Shaping a minibinder against a Nakamurella DUF4440 protein

A loop histidine, whose ring can both form hydrogen bonds and rest against nonpolar side chains, marks this site on the DUF4440 domain-containing protein from Nakamurella. The binder is a three-helix design of 69 residues. All structures and outcomes here are computed predictions, and none comes from an experiment.

Target sequence: MIDEDLVRAADDRRTAAMVAGDLVALRELIADDCRYVHSTGVSDTKDSYLATIESGALAYTWIRTAEHVVIPAGDALLVQHEMRAELVLHGVPKPYRSRAVAVWRSSAGGPRLIYFQATALPVDHALPA

Starting binder: SNDTPEQKKARKQLKSLRKAYEKRKDYAFSKSKRKEIEKKLKIAEKYIDDGADSDKIRNIFWELLDMLW

The two are predicted to dock like this:
Amino acid sequence: MIDEDLVRAADDRRTAAMVAGDLVALRELIADDCRYVHSTGVSDTKDSYLATIESGALAYTWIRTAEHVVIPAGDALLVQHEMRAELVLHGVPKPYRSRAVAVWRSSAGGPRLIYFQATALPVDHALPA
Amino acid sequence: SNDTPEQKKARKQLKSLRKAYEKRKDYAFSKSKRKEIEKKLKIAEKYIDDGADSDKIRNIFWELLDMLW
């Protein structure tokens, strides 16, 4: 049974690594066969997602997550959440909001992200309380 | 070209957006959505050429990003 506390810590590490541009941490946290679906429906592999960060096409100024729902599914945990962020896409700062699911599975060395998918939400400019 | 630094930056950003769009267009977007994106890319270029204020350029980039990302 995958440990919920370890998954919550891994998800916090993931968002911190995204803001820091920490490719080493992200490569550790993301499974090699992970699919990452952006809020527009564009699907990245692990490598193509990380390439957008490495090249500077995608950066995160800040990320806040809220309204977490943890759903066990066999040897995986699904973490649904609302994400608010400021992205920098192709050098353009942009506010961002989505509802997303992150799917985590146990691995040697800790939980690994095996799937991520976001659905775009209307942006308001208020931060989560 | 006699672009200001702001125009040079915006052109670089637009070129990057156009490259990202072209890479994905045939598998990510319907024919009608591609026409809409291409129209907005042309409008963004015209705003930059005309030296439109930064808010106008930013807003059309945000619209494009909502369609592309």

On binder helix 1, Q13 hydrogen bonds to the backbone of target G91, S16 and L17 meet target H90, and R24 lies against target V42. On helix 3, F61, W62 and L65 cover target L89 and V92 through P95, while D66 forms a salt bridge with target K94. The terminal W69 reaches target T40, L58 and L89. Each candidate mutates the binder and is compared with the parent, the best design so far.

Candidate 1 changes F to Q at position 29, W to I at 62 and D to N at 66, and is predicted to bind much more weakly. It has no reliable pose. Removing both the ring against target K94 and P95 and the charge paired with K94 may loosen helix 3.

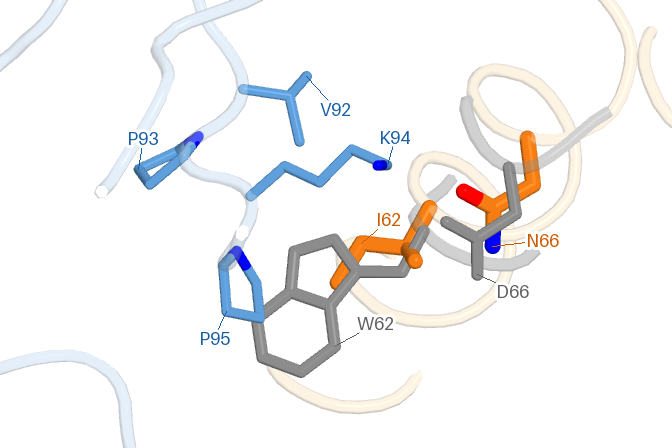
W to I at 62 and D to N at 66 near target P93 and K94, with old side chains gray, new ones orange and target residues blue. Here and below, any dashes link polar atoms that lie close in one sampled model; the discussion ignores those that don't recur across predictions.

Candidate 2 combines S to A at position 16, L to K at 17 and L to V at 68. These mutations are predicted to diminish binding sharply. The placement is uncertain, but alanine cannot keep serine's hydrogen bond to target H90, and lysine brings charge where leucine offered nonpolar packing.

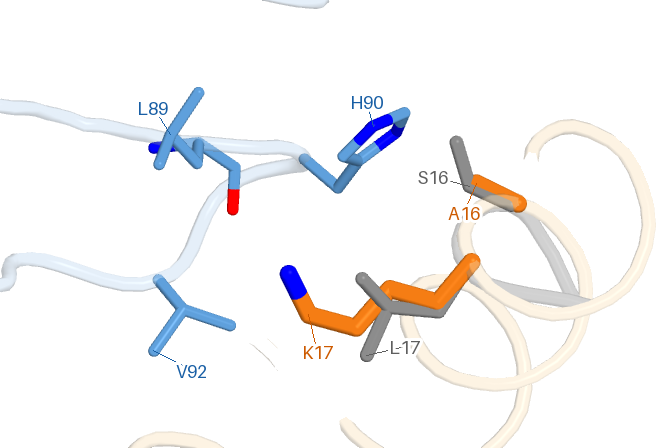
L to K at 17 and S to A at 16, overlaid on the parent's pose near target H90.

With F to Q at position 29 and D to N at 66, candidate 3 is predicted to bind more weakly. No dependable pose emerges. Since F29 has no steady target partner, losing the salt bridge to target K94 is the likelier cause.

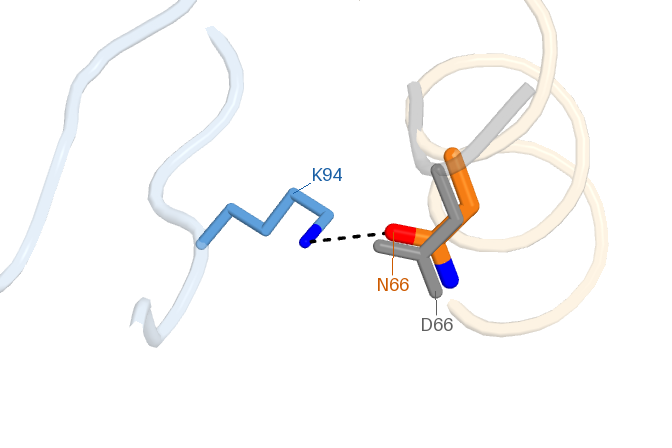
D to N at 66 beside target K94.

In candidate 4, T to S at position 4 and Q to A at 13 are predicted to diminish binding. The pose is unresolved. T4 makes no lasting contact, so suspicion falls on alanine, whose methyl group cannot replace glutamine's hydrogen bond to target G91.

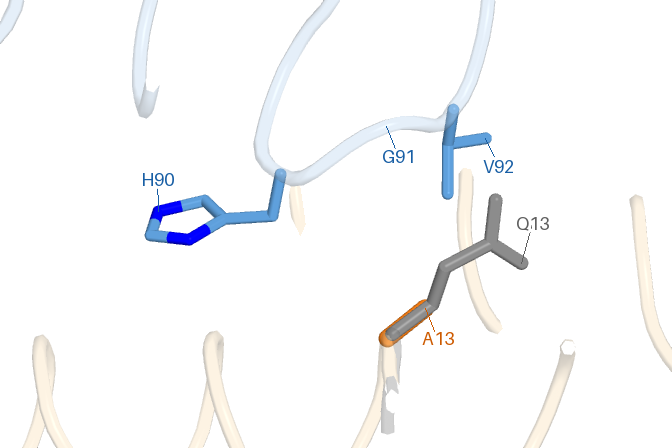
Q to A at 13 beside target G91 and V92.

Candidate 5 carries L to K at position 17, A to L at 20 and F to Y at 61, and is predicted to bind far more weakly. Without a trustworthy pose, charge or crowding near target H90 and a hydroxyl near nonpolar target V92 all remain possible causes.

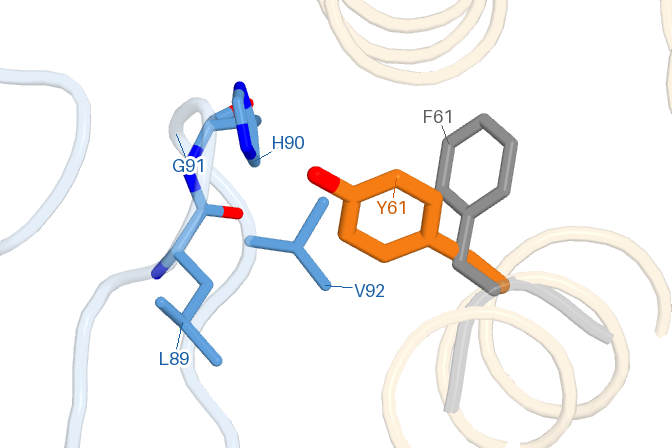
F to Y at 61, overlaid on the parent's pose near target V92.

Candidate 6 brings L to I at position 17, F to Q at 29, K to R at 33 and W to Y at 69. It is predicted to bind more tightly and becomes the parent. I17 still rests on target H90, and loop positions 29 and 33 make no steady contact. Y69 gives up target L58, keeps T40 and L89, and adds packing and a hydrogen bond with H90. Tyrosine's ring and hydroxyl plausibly suit the histidine, although the mutation is not tested alone.

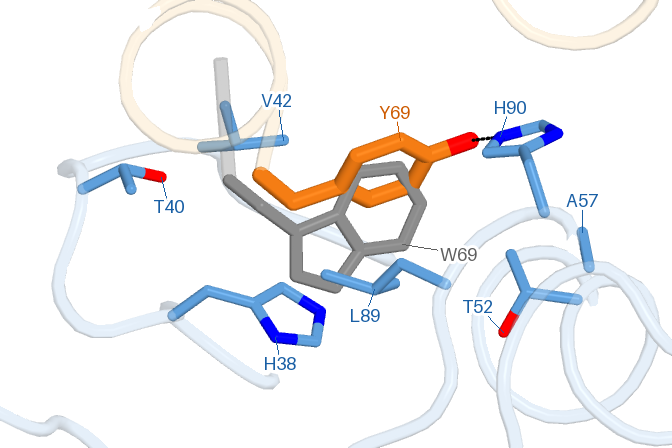
W to Y at 69 among target T40, L89 and H90.

Candidate 7 changes S to Y at position 16, I to Y at 17, R to S at 58 and L to W at 65, a set predicted to diminish binding greatly. Its pose is doubtful. Three large rings may overfill the space around target L89, H90 and V92.

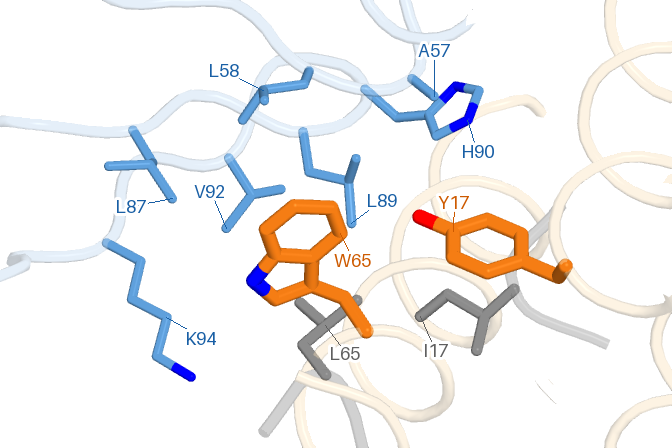
L to W at 65 and I to Y at 17 near target L89, H90 and V92.

R to S at position 58, F to L at 61, L to E at 65 and L to I at 68 give candidate 8, which is predicted to bind much more weakly. It cannot be placed reliably. L65 lies against target L89 and V92, where burying a charged glutamate is probably costly.

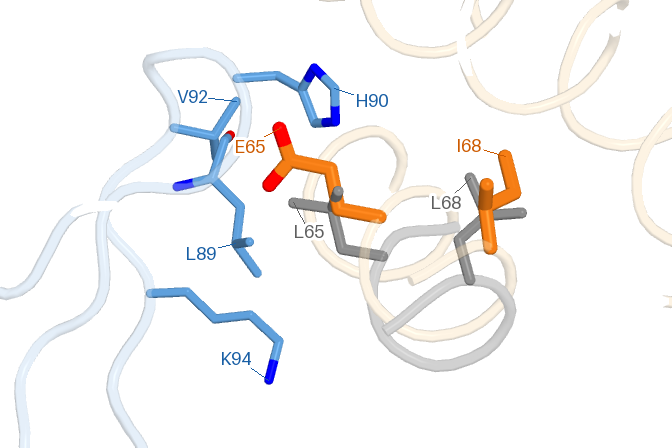
L to E at 65 and L to I at 68, overlaid on the parent's pose near target L89 and V92.

Candidate 9 pairs S to K at position 16 with R to Y at 58 and is predicted to bind far more weakly. No clear pose results. R58 has no steady partner, which suggests that the long lysine is a poor substitute for serine against target H90.

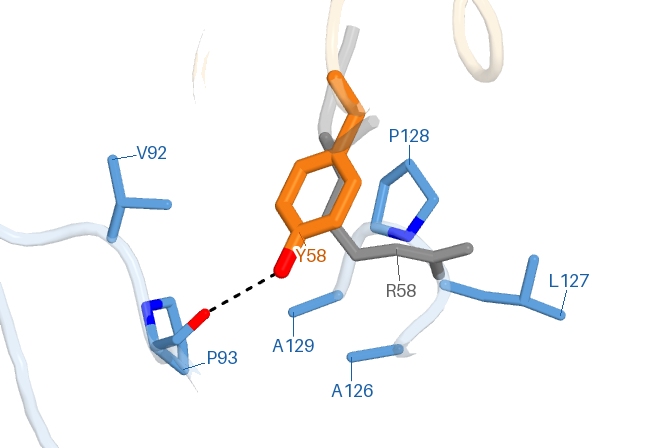
R to Y at 58 with target V92, P93 and L127.

In candidate 10, I to Y at position 17, R to H at 58, L to I at 65 and Y to W at 69 are predicted to diminish binding severely. The new contacts are unknown. Removing the tyrosine bonded to target H90 while reshaping two packing residues may spoil the fit around that loop.

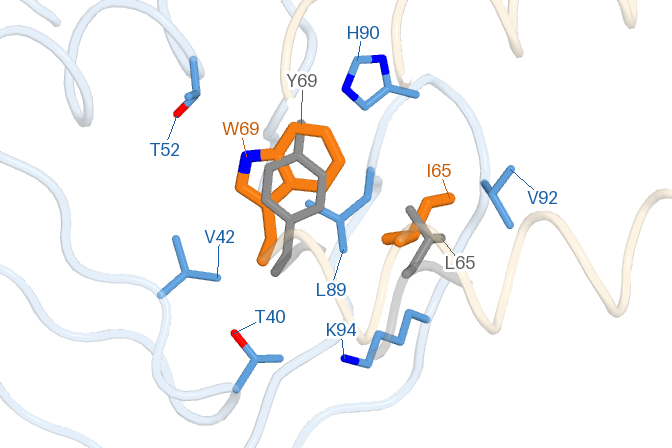
Y to W at 69 and L to I at 65 near target T40, L89 and H90.

Candidate 11 has R to K at position 24, F to L at 61, W to I at 62 and L to M at 68. Predicted binding is about unchanged, so the parent stays. L61 covers target V92 as phenylalanine does, but I62 only grazes the target, and the hydrogen bonds to target P93 and T40 disappear. New packing of D66 against target K94 may compensate.

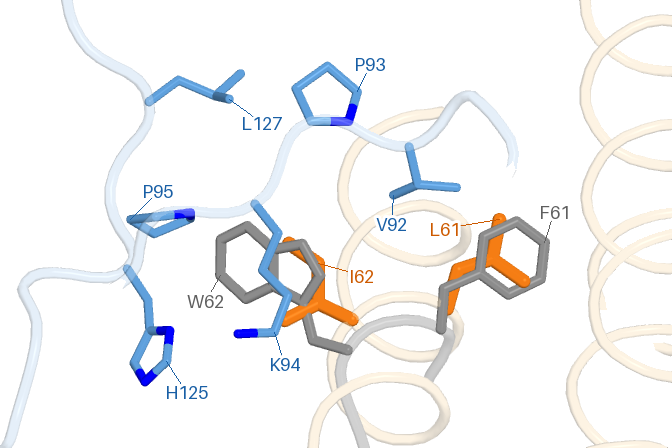
W to I at 62 and F to L at 61 along target V92 through P95.

Candidate 12 takes Q to L at position 13, R to T at 58, L to F at 65 and Y to T at 69. It is predicted to bind much more weakly and finds no convincing pose. Leucine cannot supply the hydrogen bond to target G91, and threonine is probably too short to cover target L89 and H90.

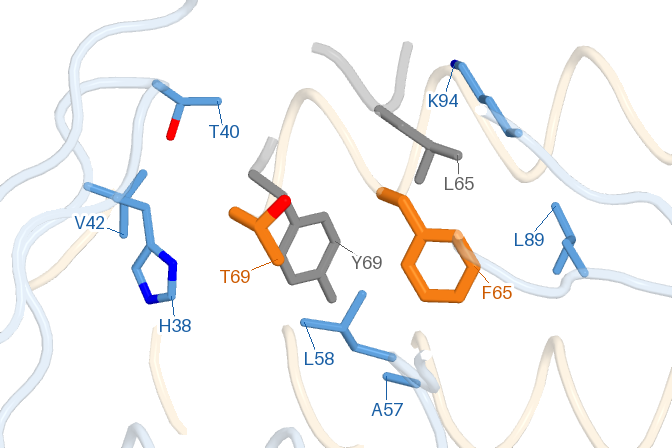
Y to T at 69 and L to F at 65 near target T40, L89 and K94.

S to I at position 16 and S to R at 54, in candidate 13, are predicted to diminish binding steeply. The pose is uncertain, but of the two serines only S16 bonds to target H90. Alanine, tyrosine, lysine and isoleucine there all accompany large losses, suggesting a need for a small polar group, though none is tested alone.

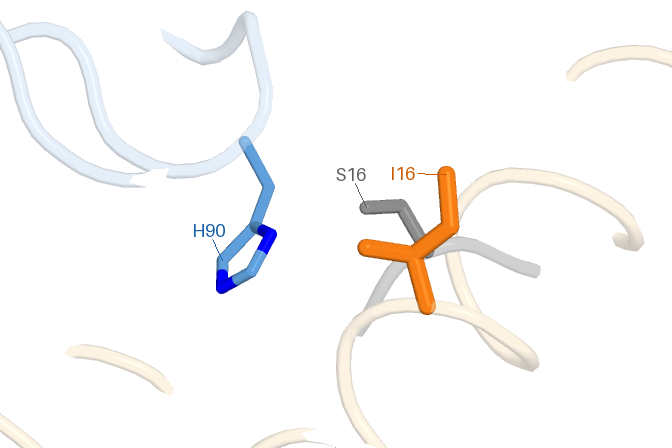
S to I at 16 beside target H90.

Candidate 14 changes D to N at position 66, M to L at 67 and L to M at 68. Together they are predicted to boost binding, and all three are carried forward. N66 trades the salt bridge with target K94 for a hydrogen bond, while R24 gains a salt bridge with target D44. L67 has no steady contact, and M68 only brushes target V42. The same asparagine appears in candidates 1 and 3, so its value may depend on the surrounding sequence.

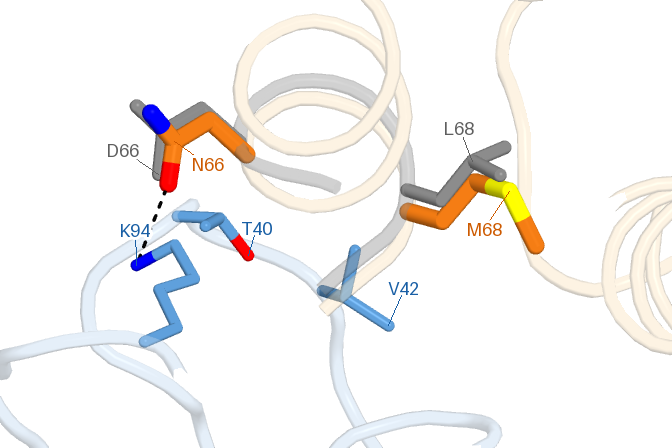
D to N at 66 and L to M at 68 near target T40, V42 and K94.

With L to I at position 65, N to Q at 66 and M to I at 68, candidate 15 is predicted to bind more weakly. I65 meets target H90 instead of K94, the longer Q66 loses the hydrogen bond to that lysine, and I68 has no steady contact. The binder shifts, separating Q13 from target G91 and V92, and R24 from target D44. Modest changes on helix 3 can thus cost contacts on helix 1.

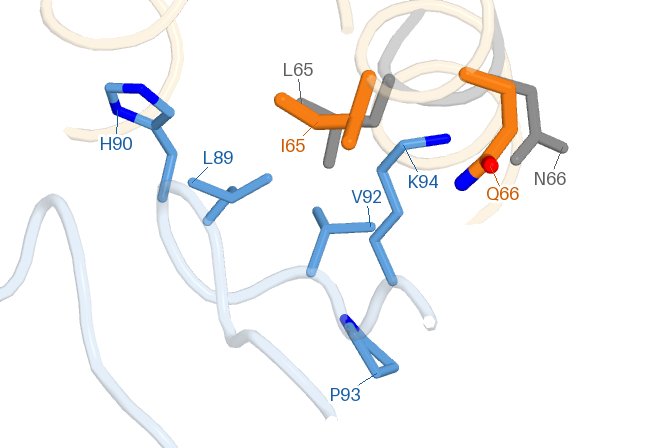
L to I at 65 and N to Q at 66 near target H90 and K94, with the parent overlaid on the candidate's pose.

Candidate 16 changes F to L at position 61 and W to I at 62. Predicted to bind more tightly, it becomes the parent. L61 keeps target V92, and I62 lies against target K94, without tryptophan's contacts to P93 and P95. Fewer contacts do not explain the gain. Unlike candidate 11, this design has R24, N66 and L67 alongside the pair, so context may matter again.

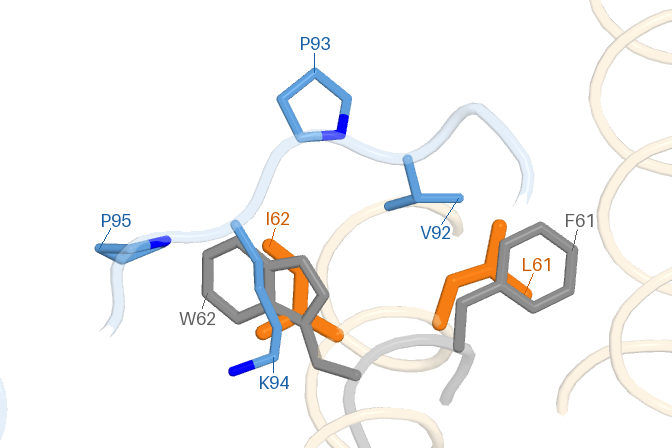
W to I at 62 and F to L at 61 beside target V92 and K94.

In candidate 17, R to K at position 24, Q to F at 29 and N to D at 66 are predicted to diminish binding greatly. F29 gains packing on target V42, and D66 restores the salt bridge to target K94. However, K24 loses arginine's bonds to the target S43 backbone and D44. That loss may contribute, but candidate 11 tolerates K24, so the combination may be responsible.

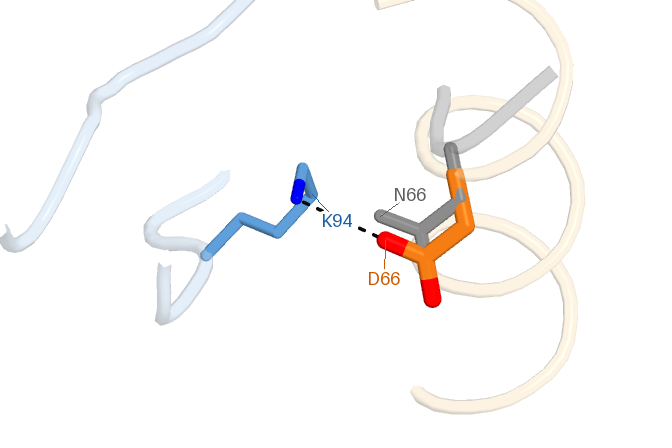
N to D at 66 beside target K94.

Candidate 18, with S to G at position 32 and L to M at 41, is predicted to bind far more weakly. Neither the loop position nor the helix 2 position contacts the target steadily, before or after. R33 gains a hydrogen bond to the target T40 backbone, and L65 leaves target K94. These contacts offer no clear explanation, though glycine may loosen the binder's loop.

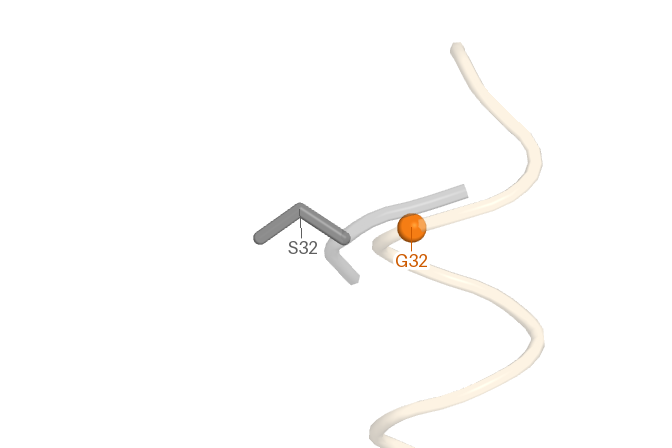
S to G at 32, with no target residue near enough to draw.

Candidate 19 combines R to K at position 24, S to L at 30, S to G at 32 and L to M at 41. It is predicted to bind more tightly and replaces the parent. None of the new residues holds a steady target contact, and arginine's bonds to target S43 and D44 are gone. L65 moves from target K94 to H90, and N66 gains packing against target T40. Compared with candidate 18, K24 and L30 together reverse the outcome, perhaps by changing how the binder settles, but their shares cannot be separated.

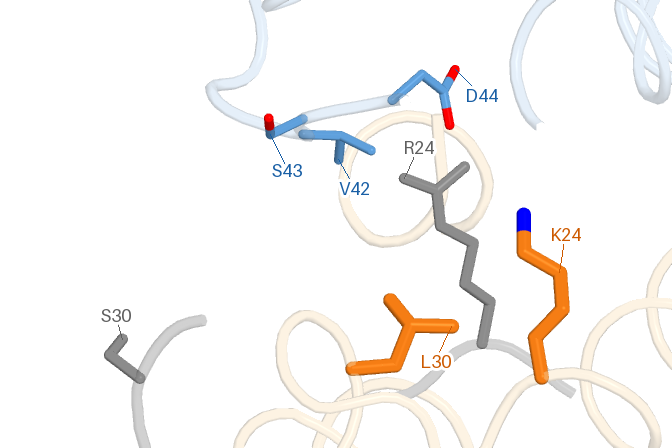
R to K at 24 and S to L at 30 with target V42, S43 and D44.

Candidate 19 is the best design overall and is predicted to bind far more tightly than the start. It accumulates the mutations of candidates 6, 14, 16 and 19.

Final binder: SNDTPEQKKARKQLKSIRKAYEKKKDYAQLKGRRKEIEKKMKIAEKYIDDGADSDKIRNILIELLNLMY

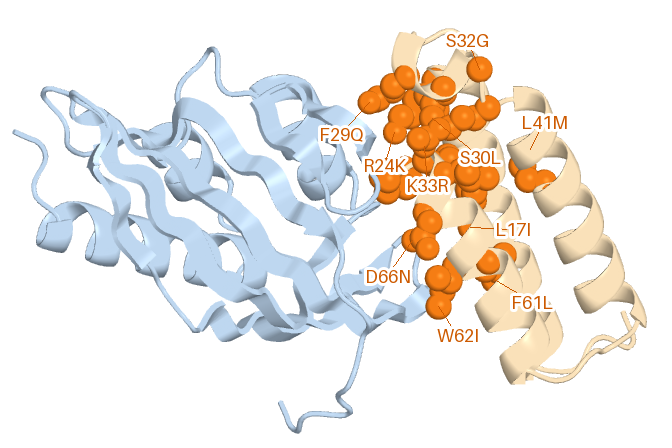
The final complex, with the target pale blue, the binder pale orange and side chains that differ from the start as orange spheres.

The predictions favor a binder that closely surrounds target L89 through K94, especially H90. On helix 1, that means glutamine at 13 to reach the target G91 backbone, a small hydrogen-bonding serine at 16 and an aliphatic residue at 17. At the binder's end, tyrosine at 69 covers target T52 and L89 and bonds to H90, while its backbone bonds to target T40.

On helix 3, the predictions favor leucine at 65 against target L89, H90 and V92. Aliphatic side chains suffice at 61 and 62, and asparagine at 66 suits target K94 in the later designs. Glutamine at 29 supplies a final polar link to the target S43 backbone. The predictions argue against charged or large aromatic residues at 16, 17 and 65, and against removing the hydrogen-bonding groups at 13, 16 and 69. These preferences come from combined mutations, so each is best judged within its whole sequence, including positions that make no steady contact with the target.